A binder for this site on a WhiB family transcriptional regulator from Mycobacteriaceae has to cover exposed hydrophobic side chains while accommodating acidic and basic groups right beside them. The starting design is a three-helix minibinder of 76 residues. All structures and binding changes described here come from computation, not from experiment.

Target sequence: MKTLPKNWRDDAVCFYLPEEGKEHFTSEDGWGKARAHCKKCPVIEECLLDAVRSEIPGEERYGTRGGLSANARTQKFG

Starting binder: MSAQEKIIKLAQEIVEKNPEKAPRLAAHVEENIREVERMIREAAAAGASPERLERLRRKLRFLKRLLEVLRRMAPS

Modelled complex:
């Protein structure tokens, strides 16, 4: 099913990175480089909201989203 | 402050800074609700543990509350 015609992902910096850049977002070793991209992202807050509203507390989280590592999101949002 | 309250506050802060974003955020939450409803049906059909089903149902209740907040903040 197609996503909505307009959503925050169309404006997200990480969506347009090459595969090497995108891989920083899914590894714990890459969170520093991922965060540097997030600091330039016009939709960083929307990205964080998407992650924390969609993640299920008590279940595993992955990657750096909205400028926060998985561990940081767990500590901050449960 | 609870995790759910922190998430609601994040959403409110986004909309307070840029009220025009409220309808788009609400639409995303509506899709998320449909996704979680689907997850509950699939998990129940697959015999998922009561603990997993309760986590999913709690998520669904939270998303409905978040949607209400976003709709109340949308400009009329």

Binder helix 1 lies against target Glu45, Leu48, Leu49, Val52 and Phe77. Helix 2 touches target Lys6, Glu46, Leu49 and Arg53, and helix 3 reaches the target loop around Ile56 and Glu59. Each mutant alters the binder and is compared with the running best, initially this design.

## Mutant 1

Lys6Arg/Glu13Arg is predicted to bind better and becomes the running best. Arg6 keeps the lysine's hydrogen bond to the target Lys76 backbone and its packing on Phe77, and now also rests against Lys76. Also on helix 1, Glu13 has no stable contact, whereas Arg13 forms a salt bridge with target Glu45. Placing a cation beside that carboxylate plausibly helps, though the two substitutions are not tested separately.

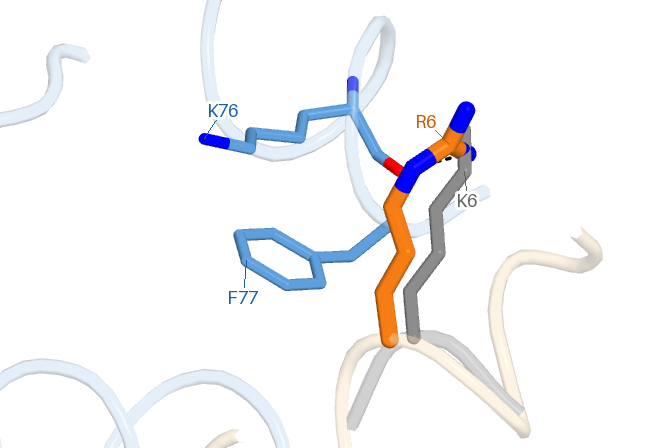
Lys6Arg near target Lys76 and Phe77, with the old side chain in gray, the new one in orange and target residues in blue. In every panel, a dashed line is a polar contact in that particular model; the description keeps to bonds found in a majority of the models.

## Mutant 2

With Arg6Val/Arg24Tyr, predicted binding is about the same, so the running best stands. Val6 touches only target Phe77. On helix 2, Tyr24 retains contact with target Pro5 but loses the arginine's backbone hydrogen bonds to Pro5 and Lys6. New contacts from binder His28 and Asn32 to target Arg53 may offset these losses.

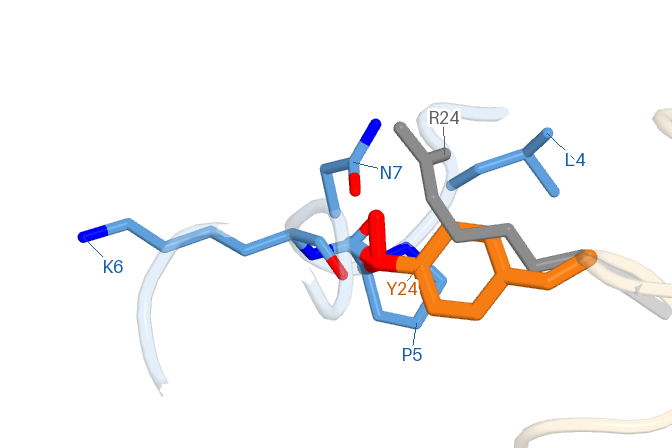
Arg24Tyr beside target Leu4, Pro5, Lys6 and Asn7.

## Mutant 3

Pro23Val/His28Glu/Lys59Ala improves predicted binding and is carried forward. On helix 2, Val23 reaches target Pro5, which the proline does not engage. His28 only grazes the target, but Glu28 bridges its Arg9 and Arg53, apparently tolerating nearby Asp50. On helix 3, Ala59 gives up the lysine's hydrogen bonds to the target backbone at Val52, Arg53 and Glu55, a loss the helix 2 gains may outweigh.

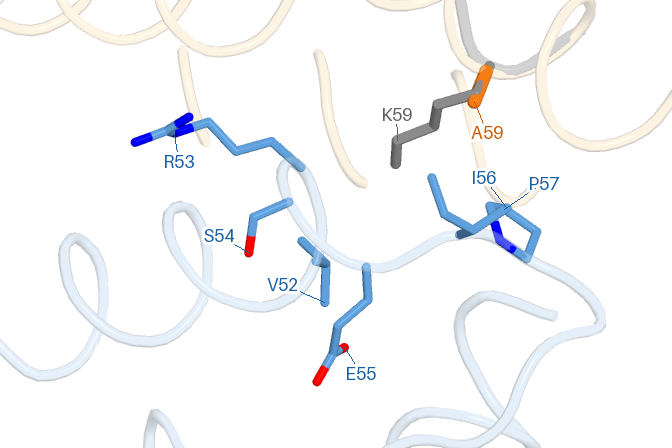
Lys59Ala beside target residues Val52 to Pro57.

## Mutant 4

Leu10Arg/Ile14Met/Arg55Tyr is predicted to bind far worse, and no reliable complex emerges. In the running best, Leu10 and Ile14 together cover target Leu49 and its neighbours, while Arg55 pairs with target Glu59. Putting a charge on the hydrophobic patch and removing one from the salt bridge could both be costly.

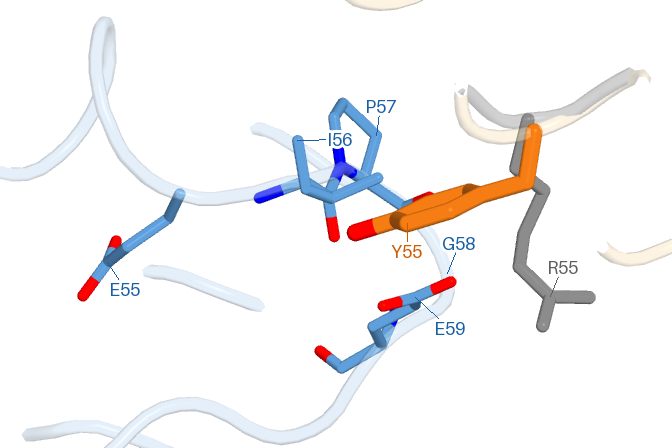
Arg55Tyr, overlaid on the earlier design's pose, near target residues Glu55 to Glu59.

## Mutant 5

For Glu20Trp/Val29Trp/Arg55Met, the prediction is much worse binding. Trp20, like the glutamate, only brushes target Pro5. Trp29 reaches target Leu49 and Arg53, but binder Leu25 loses its contact with Leu49. Met55 lies against target Ile56 and Glu59 without a salt bridge, so the added nonpolar contact seems a poor trade.

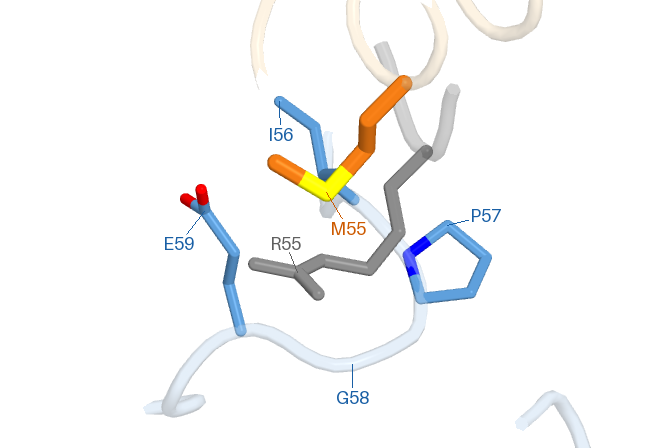
Arg55Met beside target Ile56, Pro57, Gly58 and Glu59.

## Mutant 6

Ala3Leu/Arg6Pro/Leu25Val is predicted to bind worse. Leu3 meets target Phe77 just as alanine does. Pro6 largely loses the arginine's packing on target Lys76 and Phe77, and may distort helix 1, since proline cannot donate a backbone hydrogen bond. The shorter Val25 scarcely reaches target Leu49.

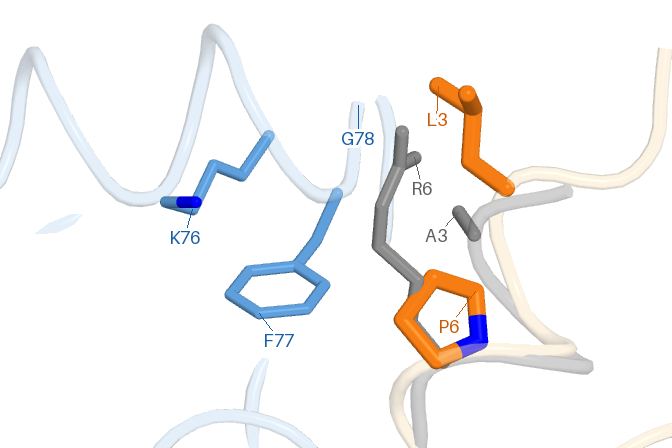
Arg6Pro and Ala3Leu near target Lys76, Phe77 and Gly78.

## Mutant 7

Ala27Leu/Ala59Trp/Phe62Leu is expected to bind better and takes over as the running best. Ala59 hardly touches target Ile56, but Trp59 spreads across Ser54 to Pro57 and hydrogen-bonds to the Arg53 backbone. An indole offers both a broad face and a donor, which seems to suit this stretch. Leu27 adds contact with target Leu4, while neither residue at binder position 62 holds a contact. Binder Arg55 trades its packing on the target loop for a hydrogen bond to the Pro57 backbone.

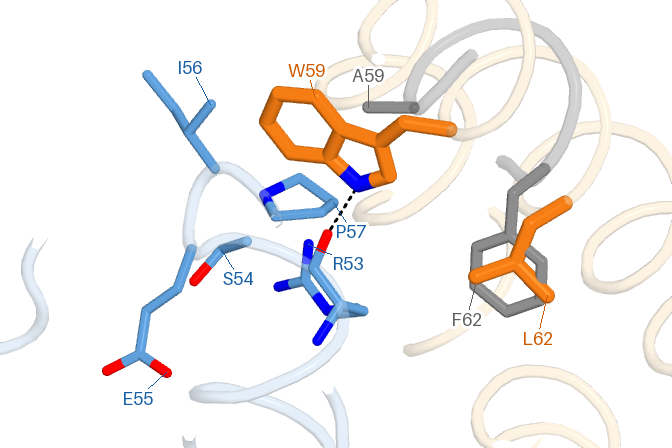
Ala59Trp and Phe62Leu near target residues Arg53 to Pro57.

## Mutant 8

Glu20Val/Glu28Asn/Asn32Thr makes predicted binding worse. Val20 still meets target Pro5, and Thr32 preserves a hydrogen bond to target Arg53. Neutral Asn28, however, loses both salt bridges and keeps only a backbone hydrogen bond to Arg53, the likeliest cost. Binder Trp59 also loses its own hydrogen bond.

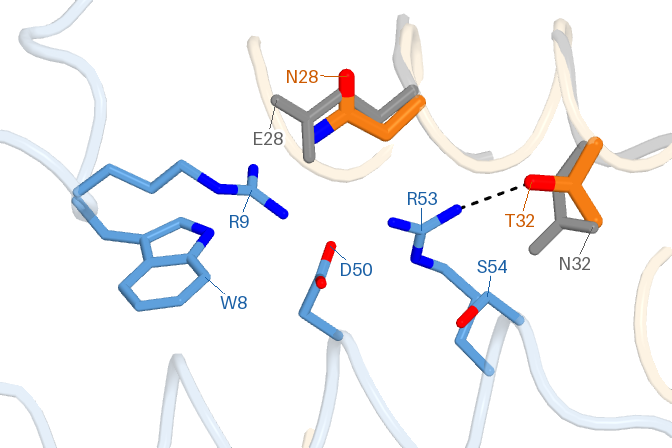
Glu28Asn and Asn32Thr near target Trp8, Arg9, Asp50, Arg53 and Ser54.

## Mutant 9

Leu10Lys/Val23Pro/Trp59Arg is predicted to bind far worse, with no dependable placement on the target. It removes the side chains that cover target Leu48 and Leu49, Pro5, and Ser54 to Pro57. Earlier designs dock with Pro23 and a cationic residue 59, so suspicion falls mainly on Lys10.

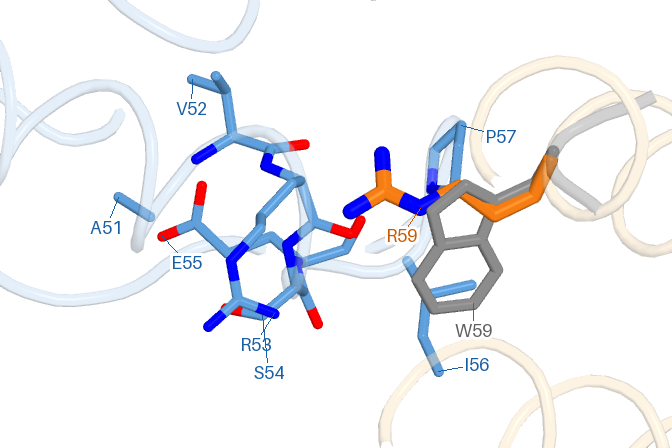
Trp59Arg, overlaid on the earlier design's pose, beside target residues Ala51 to Pro57.

## Mutant 10

Leu10Tyr/Lys17Arg/Arg55Val brings a large drop in predicted binding. Tyr10 touches the same target residues as leucine, and Arg17 keeps the salt bridge to target Glu45, although binder Arg13 loses its own. Val55 can neither pair with target Glu59 nor reach the Pro57 backbone with a side-chain donor, which may explain much of the drop.

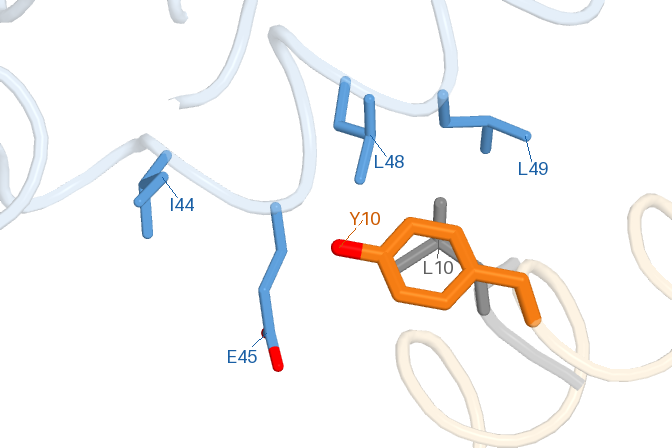
Leu10Tyr beside target Ile44, Glu45, Leu48 and Leu49.

## Mutant 11

Ala11Phe/Glu28Asp/Arg55Ser is also predicted to bind far worse. Phe11 stays on target Leu49, but its bulk may disturb helix 1, where Leu10, Arg13 and Ile14 lose contacts with target Glu45 or Glu46. The shorter Asp28 pairs with target Arg53 but misses Arg9. Ser55 loses the salt bridge to target Glu59 and the hydrogen bond to Pro57.

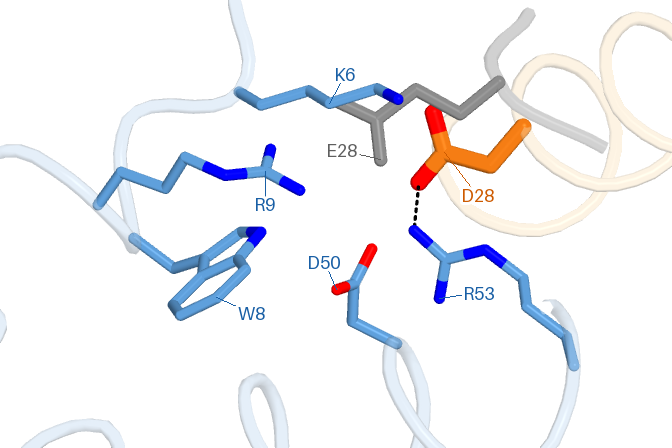
Glu28Asp near target Lys6, Trp8, Arg9, Asp50 and Arg53.

## Mutant 12

With Ile14Arg/Arg52Lys, predicted binding is much worse and the binder's position is uncertain. Ile14 sits on target Glu45, Glu46 and Leu49. Despite those two acids, this spot seems to need the isoleucine's compact nonpolar shape. Lys52 keeps its charge but may not reproduce the arginine's bridge to target Glu59.

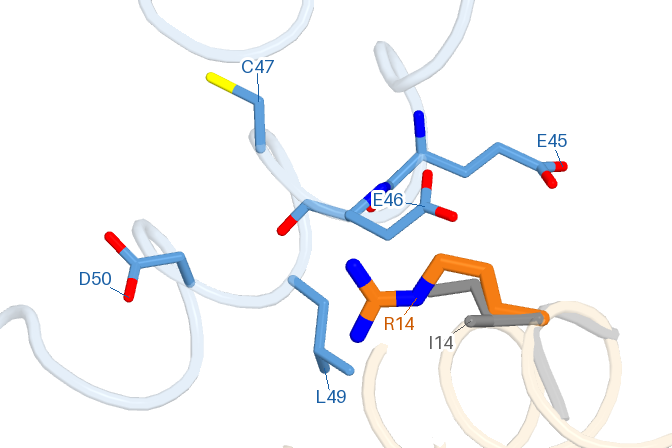
Ile14Arg, overlaid on the earlier design's pose, near target Glu45, Glu46, Leu49 and Asp50.

## Mutant 13

Val29Thr/Asn32Glu/Trp59Lys is predicted to bind worse. Thr29 gains a hydrogen bond to target Arg53, but Glu32 loses one and brings negative charge close to target Asp50. Lys59 recovers its original backbone hydrogen bonds while covering only target Ile56. Repulsion and reduced packing may both contribute, along with helix 2 losing contact with target Leu4.

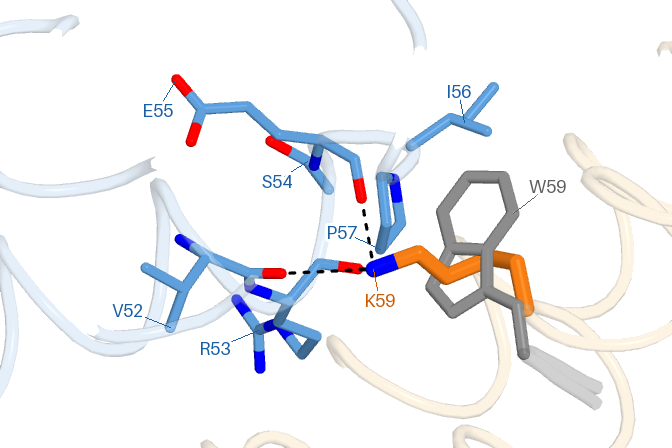
Trp59Lys beside target residues Val52 to Pro57.

## Mutant 14

Leu10Lys/Asn32Leu gives far worse predicted binding and no credible docked structure. Leu32 cannot make the asparagine's side-chain hydrogen bond to target Arg53. Lys10 again puts a charge where leucine covers target Leu48 and Leu49, and every mutant with a cation here lacks a reliable complex, which points to position 10.

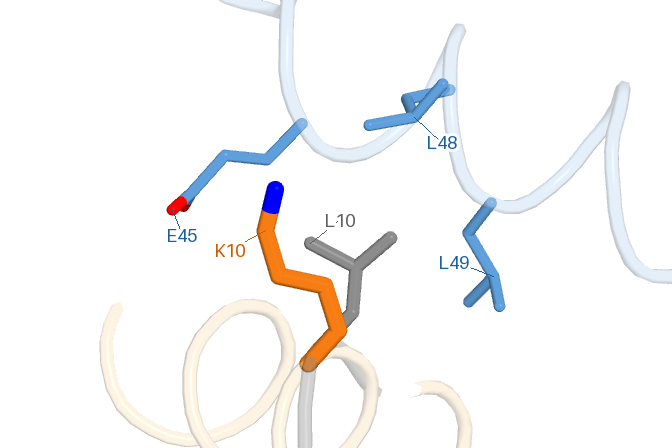
Leu10Lys, overlaid on the earlier design's pose, near target Glu45, Leu48 and Leu49.

## Mutant 15

Arg13Ala/Arg24Tyr/Arg52Tyr is computed to bind far worse. Ala13 and Tyr52 give up salt bridges to target Glu45 and Glu59, respectively. Tyr24 exchanges the arginine's hydrogen bond to target Pro5 for one to Asn7 and adds packing on Trp8. Since Tyr24 is tolerated in mutant 2, the lost charge pairs are the likelier cause.

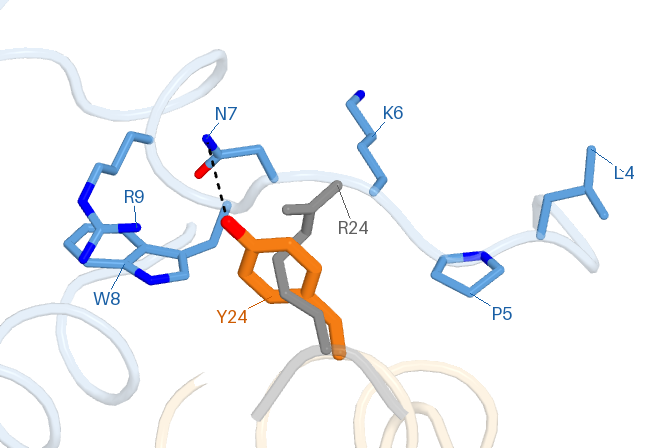
Arg24Tyr beside target residues Leu4 to Arg9.

## Mutant 16

For Arg6Met/Glu28Pro/Arg52Lys, predicted binding is far worse. Met6 keeps the packing on target Lys76 and Phe77 but not the hydrogen bond. Pro28 abandons both target arginines as salt-bridge partners and may bend helix 2. Lys52 makes no lasting contact, suggesting that charge alone is not enough to hold target Glu59.

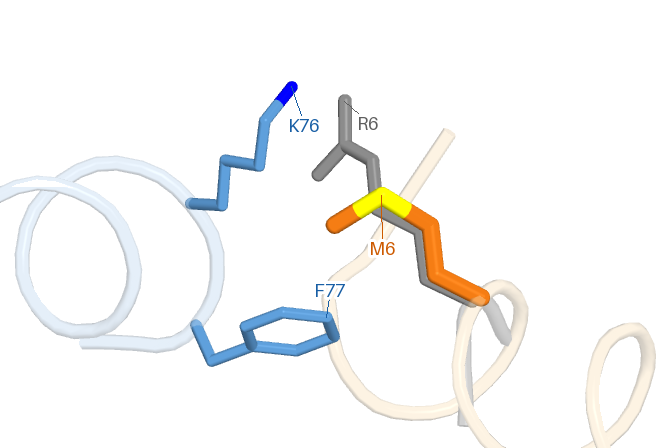
Arg6Met near target Lys76 and Phe77.

## The final design

The best design overall is mutant 7, which carries Lys6Arg/Glu13Arg/Pro23Val/Ala27Leu/His28Glu/Lys59Trp/Phe62Leu relative to the start. It is predicted to bind far better than the starting design, with a confidently modelled interface.

Final binder: MSAQERIIKLAQRIVEKNPEKAVRLALEVEENIREVERMIREAAAAGASPERLERLRRWLRLLKRLLEVLRRMAPS

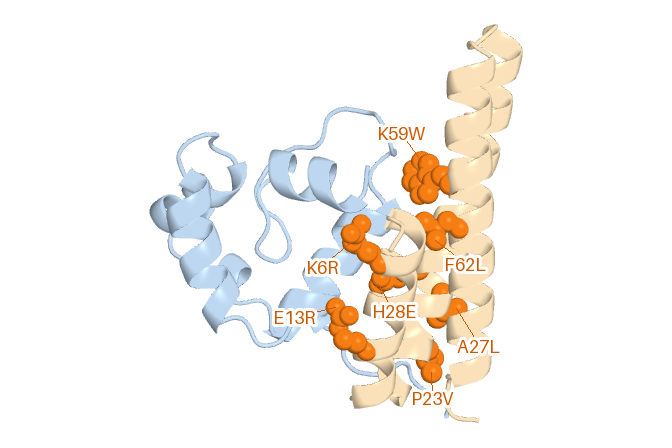
The whole final complex, with the target in pale blue, the binder in pale orange and side chains that differ from the start as orange spheres.

## What this target wants

Every mutant combines substitutions, so preferences at single positions are inferences. The predictions favor a nonpolar centre, with binder Leu10, Ile14 and Leu25 covering target Leu49 and a small residue at 11. They also favor tryptophan at binder position 59, across target Ser54 to Pro57, and aliphatic residues at 23 and 27, against target Pro5 and Leu4.

Around this packing, the predictions favor matched charges with enough reach: cations at binder positions 13, 17 and 21 for target Glu45 and Glu46, glutamate at 28 for target Arg9 and Arg53, and arginines at 52 and 55 for target Glu59. Binder position 32 appears to suit a neutral hydrogen-bonding side chain, while 6 and 24 seem more permissive.

The changes to avoid, by these predictions, are a cation at binder position 10 or 14, replacement of Arg52 or Arg55, a shorter or neutral residue at 28, an acid at 32 near target Asp50, and new prolines within the contacting helices.